# Pairing with a Polar Strand Edge: A Minibinder Against an Acyltransferase from *Phocaeicola vulgatus*

The binder covered a patch of the target made of two strands and the loop between them. The strands offered their backbones for pairing, so a binder could extend the sheet. Around them lay a mixed surface: polar and basic side chains along one strand, greasy and aromatic ones along the other, and a loop carrying an acidic residue. The target was an acyltransferase from *Phocaeicola vulgatus*, possibly only one domain of it, and the binder was an 83-residue minibinder.

Structures and outcomes alike were computed, not measured. The verdicts came from how a predicted interface was judged, with no assay behind them, and whether any of these designs really binds is unknown.

Target sequence: MYKLNSSHNKIVIGDNCNLKCTNTIFIQGDCNTIVIGQNVIFDQNVQLVLSEGTKVEIGDDCIFADGVKIRTSDQHSIFNKGKKINRGRDVIIGKHVWLGASSVIMKGVNIGNGSIVGMCSLVTKNIPSNCVVAGIPSQIVKEDIYWEK

Starting binder sequence: ENSTLEIQIPVKDGKTYKVLIEIDKNLEVKVDKFSSDSDGIKVDYEYDPEKGFIEFEIKFNQSDDGSEEQENSLTIFLSLIKQ

Computed backbone of the complex, before any changes:
Amino acid sequence: MYKLNSSHNKIVIGDNCNLKCTNTIFIQGDCNTIVIGQNVIFDQNVQLVLSEGTKVEIGDDCIFADGVKIRTSDQHSIFNKGKKINRGRDVIIGKHVWLGASSVIMKGVNIGNGSIVGMCSLVTKNIPSNCVVAGIPSQIVKEDIYWEK
Amino acid sequence: ENSTLEIQIPVKDGKTYKVLIEIDKNLEVKVDKFSSDSDGIKVDYEYDPEKGFIEFEIKFNQSDDGSEEQENSLTIFLSLIKQ
Repeated sequence: MYKLNSSHNKIVIGDNCNLKCTNTIFIQGDCNTIVIGQNVIFDQNVQLVLSEGTKVEIGDDCIFADGVKIRTSDQHSIFNKGKKINRGRDVIIGKHVWLGASSVIMKGVNIGNGSIVGMCSLVTKNIPSNCVVAGIPSQIVKEDIYWEK
Repeated sequence: ENSTLEIQIPVKDGKTYKVLIEIDKNLEVKVDKFSSDSDGIKVDYEYDPEKGFIEFEIKFNQSDDGSEEQENSLTIFLSLIKQ
């Protein structure tokens, strides 16, 4: 399928999205995929950074506030005893997730449906559904919540 | 009212890059512009609005002046228009 010396990357964008100005998708390397569901809102200055053949998946009805960043990789290798220890990993955002302004979602994180990430938070671990997390690094601050657009 | 995206792709000399964008048929794509930091970056695209696909093909051939390997990029500016 793939020819020598070529790179293939894919972006899928669902219906009724409102991706406001200055949002950037940075794709390095081959076999990276971005899937954006339906009714997704990016305010502005949202950045998705992918490399190392990874995926960012964003479910329906999400809101990403100003300056949200998602990274699937560190872009540079770290070695321990000759082995790379910091491979890129997928980021999976569920449905109806609200990412607060300037929050950062790191490689390998899964965020459950209906959850909220507080402004300026650094998310390094999976987040269950229907909770609020905040802080650097983020911690669960409230459970069993729901929110409305 | 219209969505916009900036897609930035670092490219290496002698390599071809393809970016396939699948877009819901209710959205129309307008390619607003390309911005590149090298004359050697060439971009073509094929847009099929009936099938909801746009595919960019990006080729980079560094100038023949003997420059060392350097990181170059292409940025694609798109508008997505609700129908």

In the starting model, binder strand 1 (Ser3 to Pro10) paired with target residues Leu19 to Ile27, and binder strand 2 (Gly14 to Glu22) paired with target residues Asn5 to Ile13. The binder's Asp24 and Asn26 sat in a loop beside the target's Asp15. Each round below was built on the running best and compared with it.

## Round 1: Ser3 to Thr, Thr4 to Ile, Gln8 to Arg

All three edits fell on binder strand 1. Ser3 packed on the target's Leu19, and its side chain hydrogen-bonded to the backbone of Cys17 and Leu19. Thr4 paired with Leu19 and reached the backbone of Lys20 through its side chain. Gln8 paired with Ile25 and Ile27 and lay on Phe26.

The trio underperformed the starting design in silico by a wide margin and was dropped. Thr3 and Arg8 kept their predecessors' contacts, but Ile4 packed on Cys21 and lost the bond to Lys20. Ile has no hydroxyl to replace the one Thr used there, which probably contributed.

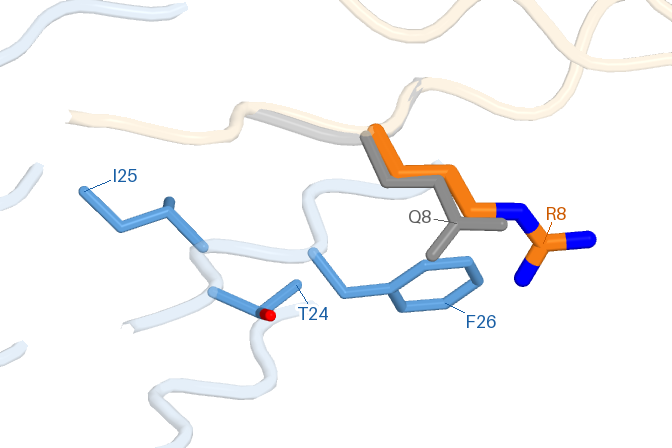
Gln8 to Arg on the binder, with the old side chain in gray, the new one in orange and the target's Thr24, Ile25 and Phe26 in blue. In every panel, a dashed line is a polar contact in that particular model; a bond that most other predictions lack is treated as absent in the text.

## Round 2: Glu6 to Asp, Gln8 to Phe, Pro10 to Ile

Again the edits followed strand 1. Glu6 paired with the target's Asn23 and Ile25, Gln8 was the residue described above, and Pro10 rested on Phe26 and Gln28.

In silico, this version underperformed the running best, and the starting design stood. Asp6 kept its pairing and added contact with Thr24, while Phe8 still covered Phe26. Ile10 gained pairing with Ile27 but left Phe26. Across the interface, the binder's unedited Thr16 stopped pairing with Asn5 and Lys15 lost its packing. That weaker strand pairing is a plausible cause, though no single edit can be blamed.

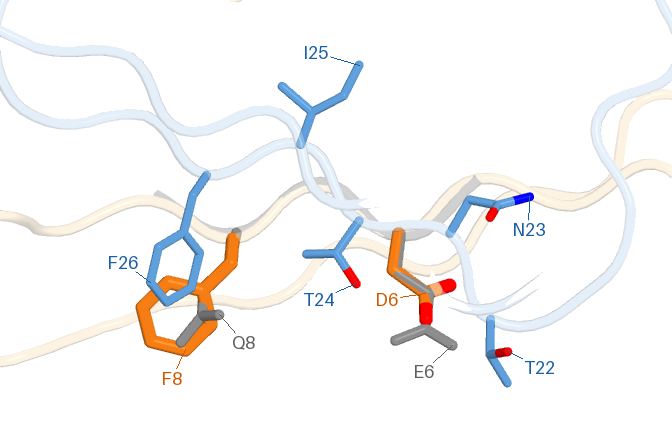
Gln8 to Phe and Glu6 to Asp on the binder, near the target's Thr22, Asn23, Thr24, Ile25 and Phe26.

## Round 3: Tyr17 to Phe, Val19 to Tyr, Leu80 to Val

Tyr17, on binder strand 2, packed on the target's Ser7. Val19, two residues along, made only faint contact with Asn9 and Ile11. Leu80, on the binder's last strand, packed on Ile13.

The running best outperformed this trio in silico by a large margin, so none of it was kept. Phe17 still covered Ser7, and Tyr19 gained a good deal: hydrogen bonds to Asn9 and to the backbone of Ile27, plus packing on both. Val80 lost its hold on Ile13. With more contacts gained than lost, the contacts do not explain the size of the drop.

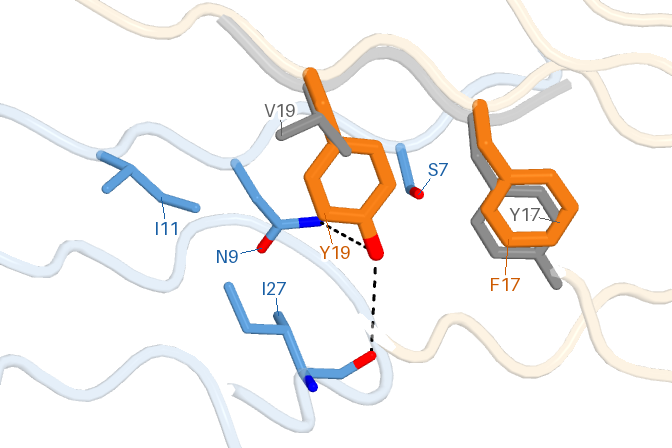
Val19 to Tyr and Tyr17 to Phe on the binder, beside the target's Ser7, Asn9, Ile11 and Ile27.

## Round 4: Gln8 to Leu, Leu20 to Val, Asn26 to Gln

Here Gln8 changed along with Leu20, a strand 2 residue that paired with the target's Asn9 and Ile11 and packed on Lys10. The third edit replaced Asn26, which hydrogen-bonded to Asp15 in the loop.

The result fell far short of the running best in silico, underperforming it heavily, and the edits were discarded. Leu8 kept the contacts of Gln8. Val20 still paired but no longer covered Lys10, and Gln26 touched Asp15 without the hydrogen bond. Thr16 also lost its pairing with Asn5, which may again have weakened the strand's grip.

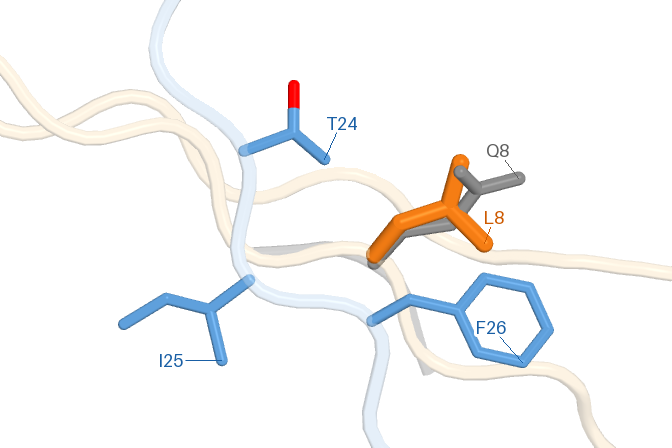
Gln8 to Leu on the binder, facing the target's Thr24, Ile25 and Phe26.

## Round 5: Leu5 to Phe, Pro10 to Gly, Leu20 to Gln

Leu5 packed on the target's Leu19 and Ile25, Pro10 on Phe26 and Gln28, and Leu20 on Lys10.

This combination underperformed by a wide margin in silico, leaving the starting design in place. Phe5 swung its contact to Ile13. Gly10 paired with Ile27 but covered neither Phe26 nor Gln28. Gln20 kept its pairing and exchanged Lys10 for packing and a hydrogen bond with His8. The side-chain bonds from Ser3 to Cys17 and from Thr4 to Lys20 also vanished. One likely cost is that Gly has no side chain with which to cover Phe26.

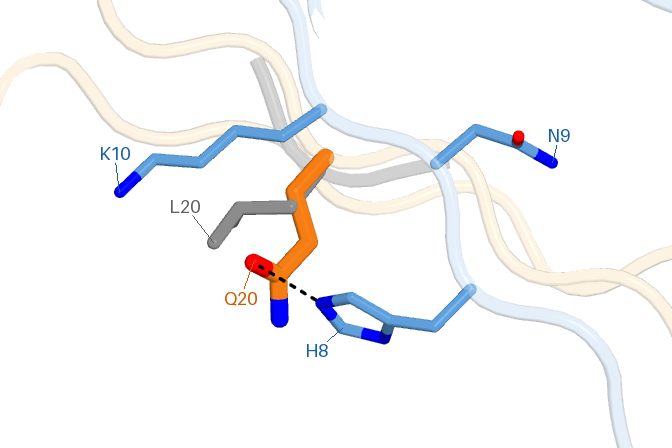
Leu20 to Gln on the binder, next to the target's His8, Asn9 and Lys10.

## Round 6: Thr16 to His, Glu22 to Tyr, Asp24 to Gln

Thr16 paired with the target's Asn5 and Ser7. Glu22 paired with Ile11 and Ile13, packed on Val12, and formed a salt bridge with Lys10. Asp24 paired with Ile13 but set its negative charge close to that of Asp15.

In silico the triple edit was far behind, clearly outperformed by the running best, and it was not carried forward. His16 packed on Leu4 but kept only the pairing with Ser7. Tyr22 lost Lys10 altogether, and Gln24 touched Gly14 and Asp15 without the clash of charge. The lost pairing at Asn5 is a reasonable suspect, but the edits were never separated.

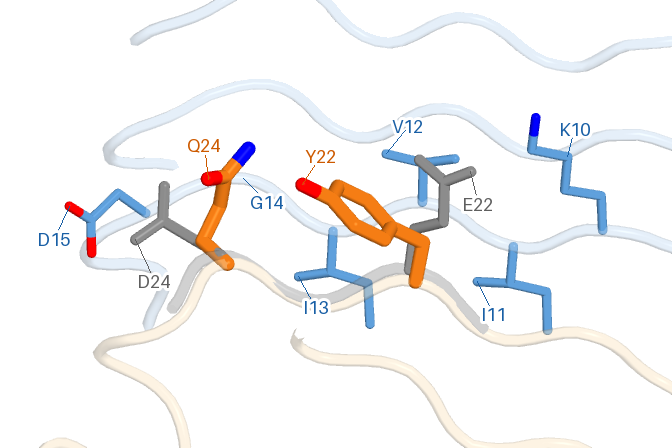
Glu22 to Tyr and Asp24 to Gln on the binder, around the target's Lys10, Ile11, Val12, Ile13, Gly14 and Asp15.

## Round 7: Ile7 to Val, Lys15 to Met, Leu80 to Gln

Ile7 packed on the target's Ile11, Lys15 on the polar Asn5 and Ser7, and Leu80 on Ile13.

The trio underperformed the running best in silico and was set aside. Val7 kept Ile11. Met15 touched Asn5 and Ser6 in place of Ser7, and Gln80 left Ile13 to bond with the backbone of Cys17 and Leu19. Meanwhile Ser3 and Thr4 lost side-chain bonds to the target's loop. A greasy Met probably suited the polar ground around Asn5 less well than Lys had.

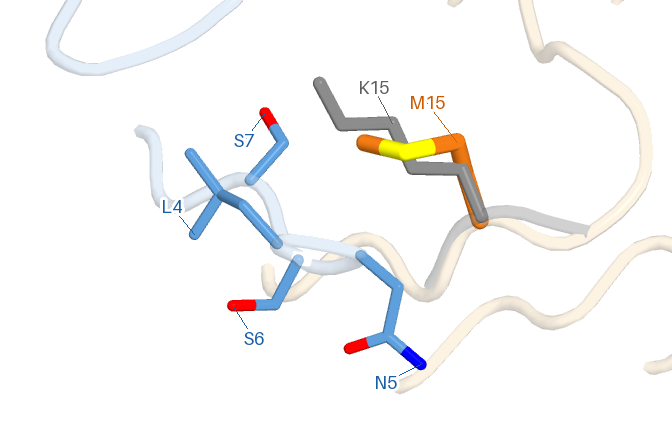
Lys15 to Met on the binder, against the target's Leu4, Asn5, Ser6 and Ser7.

## Round 8: Ser3 to Thr, Leu5 to Met, Lys82 to Asn

Ser3 and Leu5 held the target's Leu19 region as before, while Lys82, on the binder's last strand, only grazed Asn16 and Cys17.

By a large margin, this design underperformed in silico, and the starting design remained the running best. The prediction did not settle on a trustworthy placement for the binder, so the new contacts cannot be read and no chemical reason can be offered.

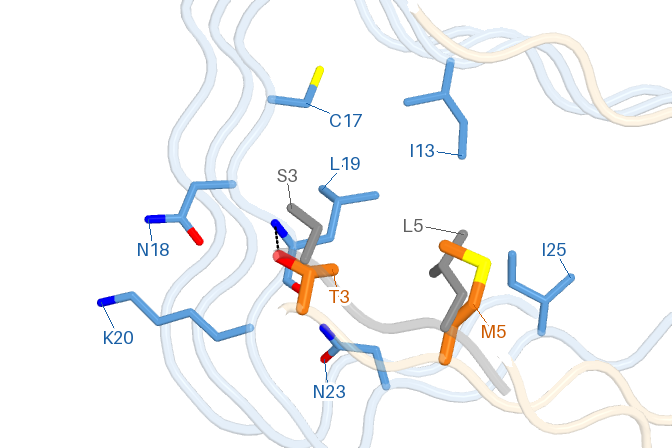
Ser3 to Thr and Leu5 to Met on the binder, with the target's Ile13, Cys17, Asn18, Leu19, Lys20, Asn23 and Ile25.

## Round 9: Leu5 to Ile, Leu20 to Phe

Leu5 packed on the target's Leu19 and Ile25; Leu20 paired with Asn9 and Ile11 and covered Lys10.

The pair was heavily outperformed in silico by the running best, and both edits were dropped. Yet Ile5 and Phe20 kept every contact of the residues they replaced. The only recorded loss was the packing of Glu22 on Lys10, too little to explain so large a fall.

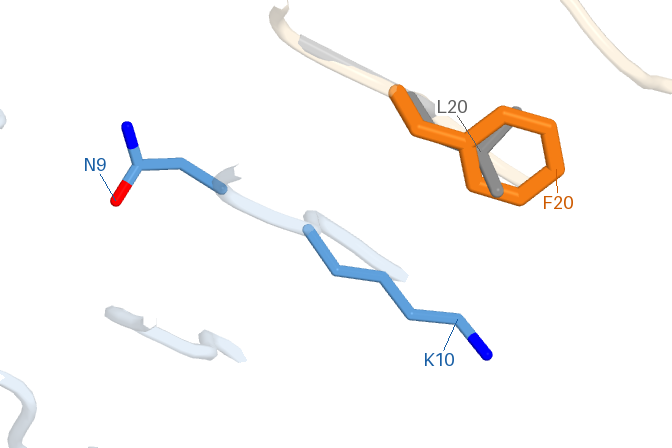
Leu20 to Phe on the binder, over the target's Asn9 and Lys10.

## Round 10: Tyr17 to Asn, Lys18 to His, Lys82 to Val

Tyr17 packed on the target's Ser7. Lys18 paired with Ser7 and Asn9 and lay on His8, and Lys82 made faint contact with the loop.

Judged in silico, the edited design underperformed, and the running best was unchanged. His18 kept all its contacts, Val82 had none that lasted, and Asn17 scarcely met Ser7. Lys15 also let go of Ser7. The smaller Asn probably covered less of this surface than Tyr, though the three edits arrived together.

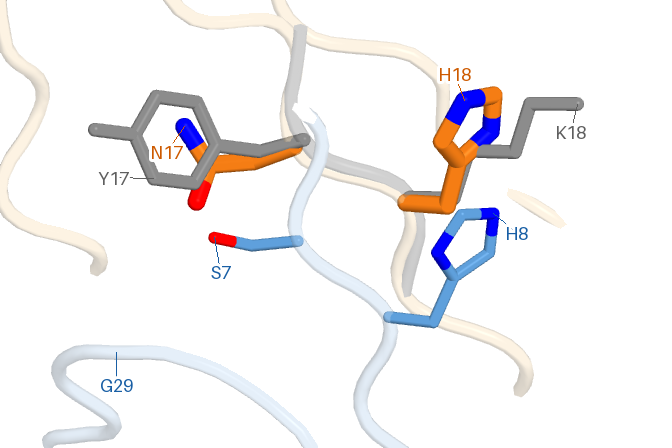
Lys18 to His and Tyr17 to Asn on the binder, near the target's Ser7, His8 and Gly29.

## Round 11: Glu1 to Ser, Thr16 to Ile

Glu1, at the binder's start, had no steady contact with the target. Thr16 paired with Asn5 and Ser7.

This pair outperformed the starting design in silico, and both edits were carried forward. Ser1 still touched nothing, and Ile16 kept the same backbone pairing. The contacts therefore do not explain the gain. Ile is greasier than Thr and, like it, well suited to a strand, which may have helped.

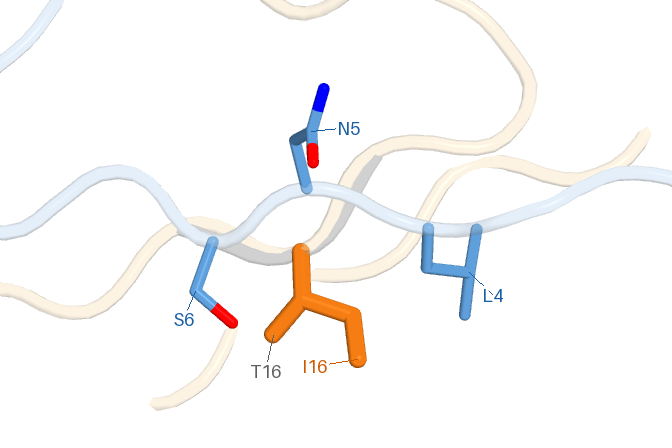
Thr16 to Ile on the binder, alongside the target's Leu4, Asn5 and Ser6.

## Round 12: Gly14 to Val, Lys15 to Ala, Asp24 to Asn

In the new running best, Gly14 made slight contact with the target's Asn5, and Lys15 packed on Asn5 and Ser7. Asp24 paired with Ile13 and still sat close to the like-charged Asp15.

The edits underperformed in silico by a wide margin and were not kept. Val14 changed little at the interface. Asn24 kept its pairing and removed the clash of charge, but Ala15 touched only Asn5. Ala is much shorter than Lys, so lost coverage there is a likely part of the cost.

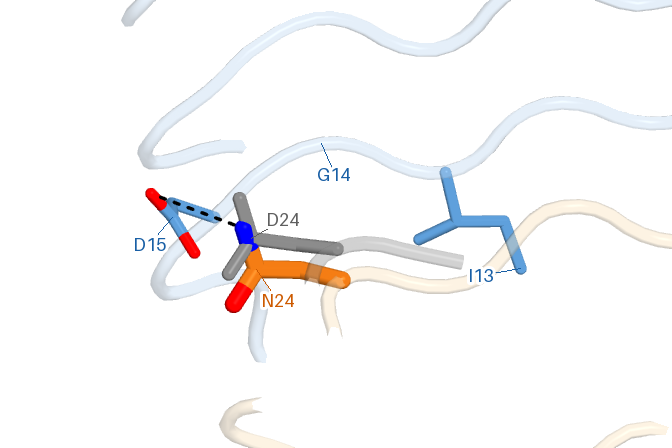
Asp24 to Asn on the binder, by the target's Ile13, Gly14 and Asp15.

## Round 13: Glu22 to Gln, Leu27 to Ile, Asn61 to Gln

Glu22 held the target's Lys10 by a salt bridge and packed on Val12. Leu27 brushed Gly14 and Asp15, and Asn61 lay away from the interface.

In silico, the trio outperformed the running best and replaced it. Gln22 kept its backbone pairing and its contact with Val12, and it hydrogen-bonded to Lys10. Ile27 added a faint touch on Asn16. Two contacts disappeared elsewhere, Asn26 with Asp15 and Leu80 with Ile13, so the tally alone does not account for the gain. Gln may have worked because it stayed polar opposite Lys10.

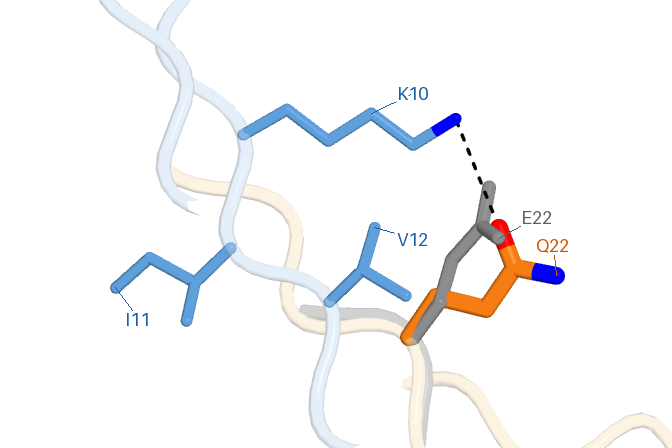
Glu22 to Gln on the binder, opposite the target's Lys10, Ile11 and Val12.

## Round 14: Thr4 to Ile, Gln8 to Arg, Leu20 to Phe

Thr4 still bonded to the backbone of the target's Lys20. Gln8 now packed on Thr24 as well as Phe26, and Leu20 covered Lys10.

The three together underperformed badly in silico, and the running best held. Arg8 kept Phe26 but not Thr24, and Phe20 kept Lys10. Ile4 again turned to Cys21 and gave up the bond to Lys20. The missing hydroxyl at position 4 is once more a plausible cost, though not an isolated one.

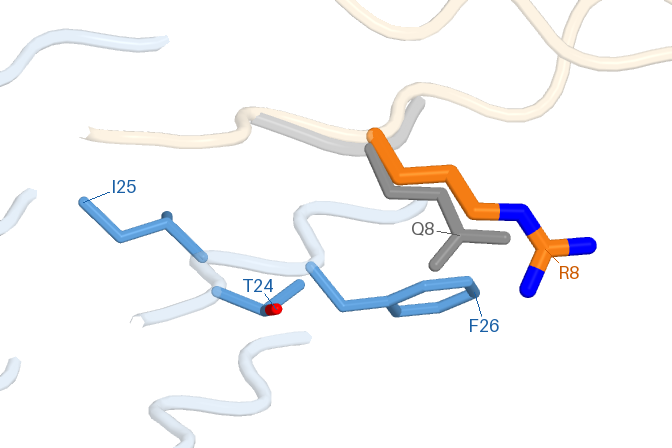
Gln8 to Arg on the binder, across from the target's Thr24, Ile25 and Phe26.

## Round 15: Pro10 to Lys, Lys18 to Ser, Gln22 to Met

Pro10 packed on the target's Phe26 and Gln28, Lys18 on His8, and Gln22 hydrogen-bonded to Lys10.

The running best outperformed the new design in silico by a large margin, and these edits went no further. Lys10 of the binder kept both contacts and gained pairing with Ile27. Ser18 formed hydrogen bonds with His8 and the backbone of Ser7. Met22 packed on the target's Lys10 but could not hydrogen-bond to it, a likely weakness opposite a charged residue.

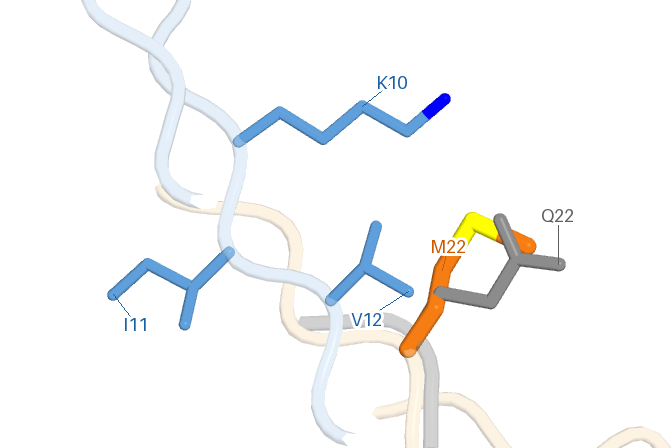
Gln22 to Met on the binder, beside the target's Lys10, Ile11 and Val12.

## Round 16: Val19 to Ala, Asp24 to Glu, Glu71 to Ala

Val19 made only faint contact with the target's Asn9 and Ile11, Asp24 crowded Asp15 with like charge, and Glu71 touched nothing.

The outcome in silico was a steep underperformance, and the edits were abandoned. No dependable placement emerged, so the contacts cannot be compared. Glu24 did retain the negative charge, so it offered no obvious relief from Asp15.

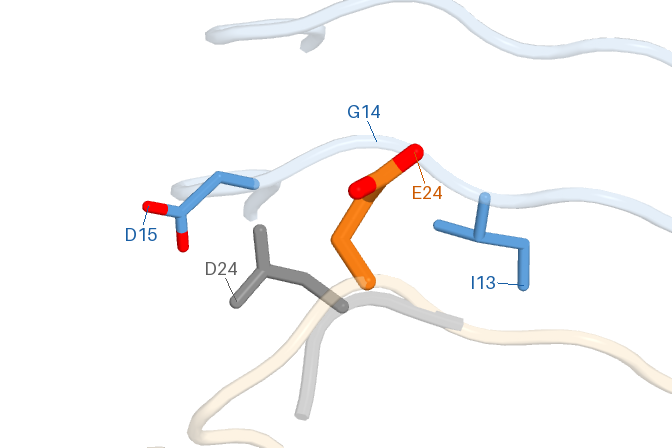
Asp24 to Glu on the binder, near the target's Ile13, Gly14 and Asp15.

## Round 17: Glu6 to Pro, Lys15 to Leu, Leu20 to Ala

Glu6 paired with the target's Asn23 and Ile25, Lys15 packed on Asn5, Ser6 and Ser7, and Leu20 covered Lys10.

Far from matching the running best, this version underperformed it strongly in silico and was rejected. Pro6 packed on Asn23 but paired only with Ile25. Leu15 kept Asn5 alone, and Ala20 lost Lys10. Pro lacks the backbone hydrogen that strand pairing relies on, which probably hurt in the middle of this strand.

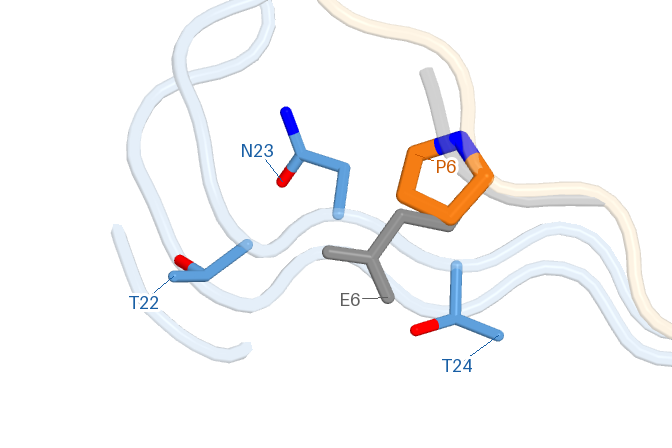
Glu6 to Pro on the binder, facing the target's Thr22, Asn23 and Thr24.

## Round 18: Gln8 to Arg, Ile23 to Leu, Asp24 to Thr

Gln8 packed on the target's Thr24 and Phe26, Ile23 packed on Ile13, and Asp24 remained close to the like-charged Asp15.

The trio outperformed the running best in silico and was carried forward. Arg8 kept its pairing and Phe26 while losing Thr24, and Leu23 kept Ile13. Thr24 of the binder hydrogen-bonded to Asp15. Exchanging a like charge for a neutral, polar partner is the likeliest help, though the three edits were not tested apart.

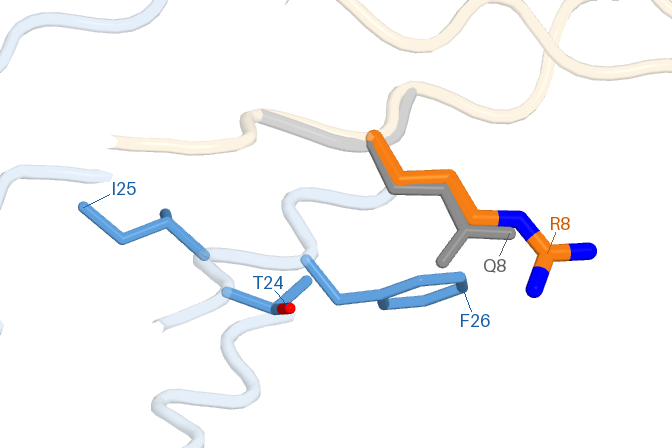
Gln8 to Arg on the binder, over the target's Thr24, Ile25 and Phe26.

## The overall best design

The last design was also the overall best, and it outperformed the starting design in silico by a wide margin. It combined Glu1 to Ser, Gln8 to Arg, Thr16 to Ile, Glu22 to Gln, Ile23 to Leu, Asp24 to Thr, Leu27 to Ile and Asn61 to Gln.

Final binder sequence: SNSTLEIRIPVKDGKIYKVLIQLTKNIEVKVDKFSSDSDGIKVDYEYDPEKGFIEFEIKFQQSDDGSEEQENSLTIFLSLIKQ

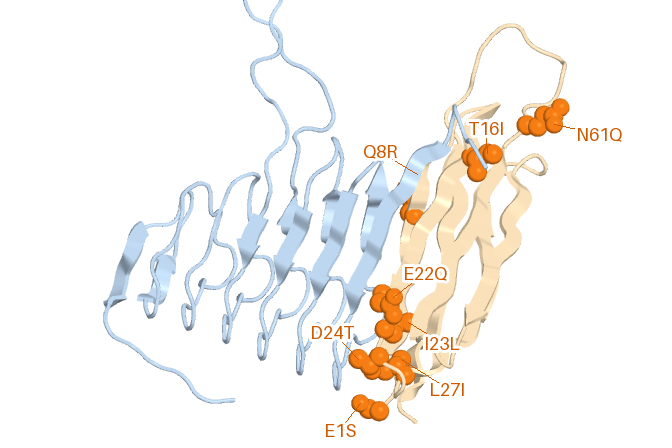
The whole final complex, with the target in pale blue, the binder in pale orange and the side chains that differ from the start as orange spheres.

## What this target wants from a binder

The predictions favored two binder strands that keep their backbone pairing with the target: residues 4, 6 and 8 along Leu19 to Ile27, and residues 16, 18, 20 and 22 along Asn5 to Ile13. Pro at position 6 cost part of that pairing. At position 16, Ile appeared in a winning pair and His in a losing trio.

Small hydroxyl side chains suited positions 3 and 4, where they reached the loop's backbone. Ile at position 4 lost that bond and underperformed both times. Leu at position 5, Ile at 7 and Pro at 10 supplied greasy cover, and no replacement tried at any of them was in a winning design. Leu20 also outlasted every substitute, including a Phe that kept its contacts, so the reason there remains open.

Lys15 was best left long and charged beside Asn5 and its neighbors: Met, Ala and Leu all appeared in losing rounds. Opposite the target's Lys10, position 22 favored a polar side chain, with Gln in a winning round and Tyr and Met in losing ones. In the final model Gln22 showed only its backbone pairing, so its value should not be pinned on the bond to Lys10.

Near the target's Asp15, a negative charge is best avoided. Being neutral was not enough, since Asn and Gln at position 24 sat in losing designs; Thr, which hydrogen-bonded to Asp15, sat in a winning one. Arg at position 8 lost twice alongside Ile4 and won without it, so it appears tolerated, not proven helpful. Because every round combined edits, these are leanings to test one at a time, first in prediction and then at the bench.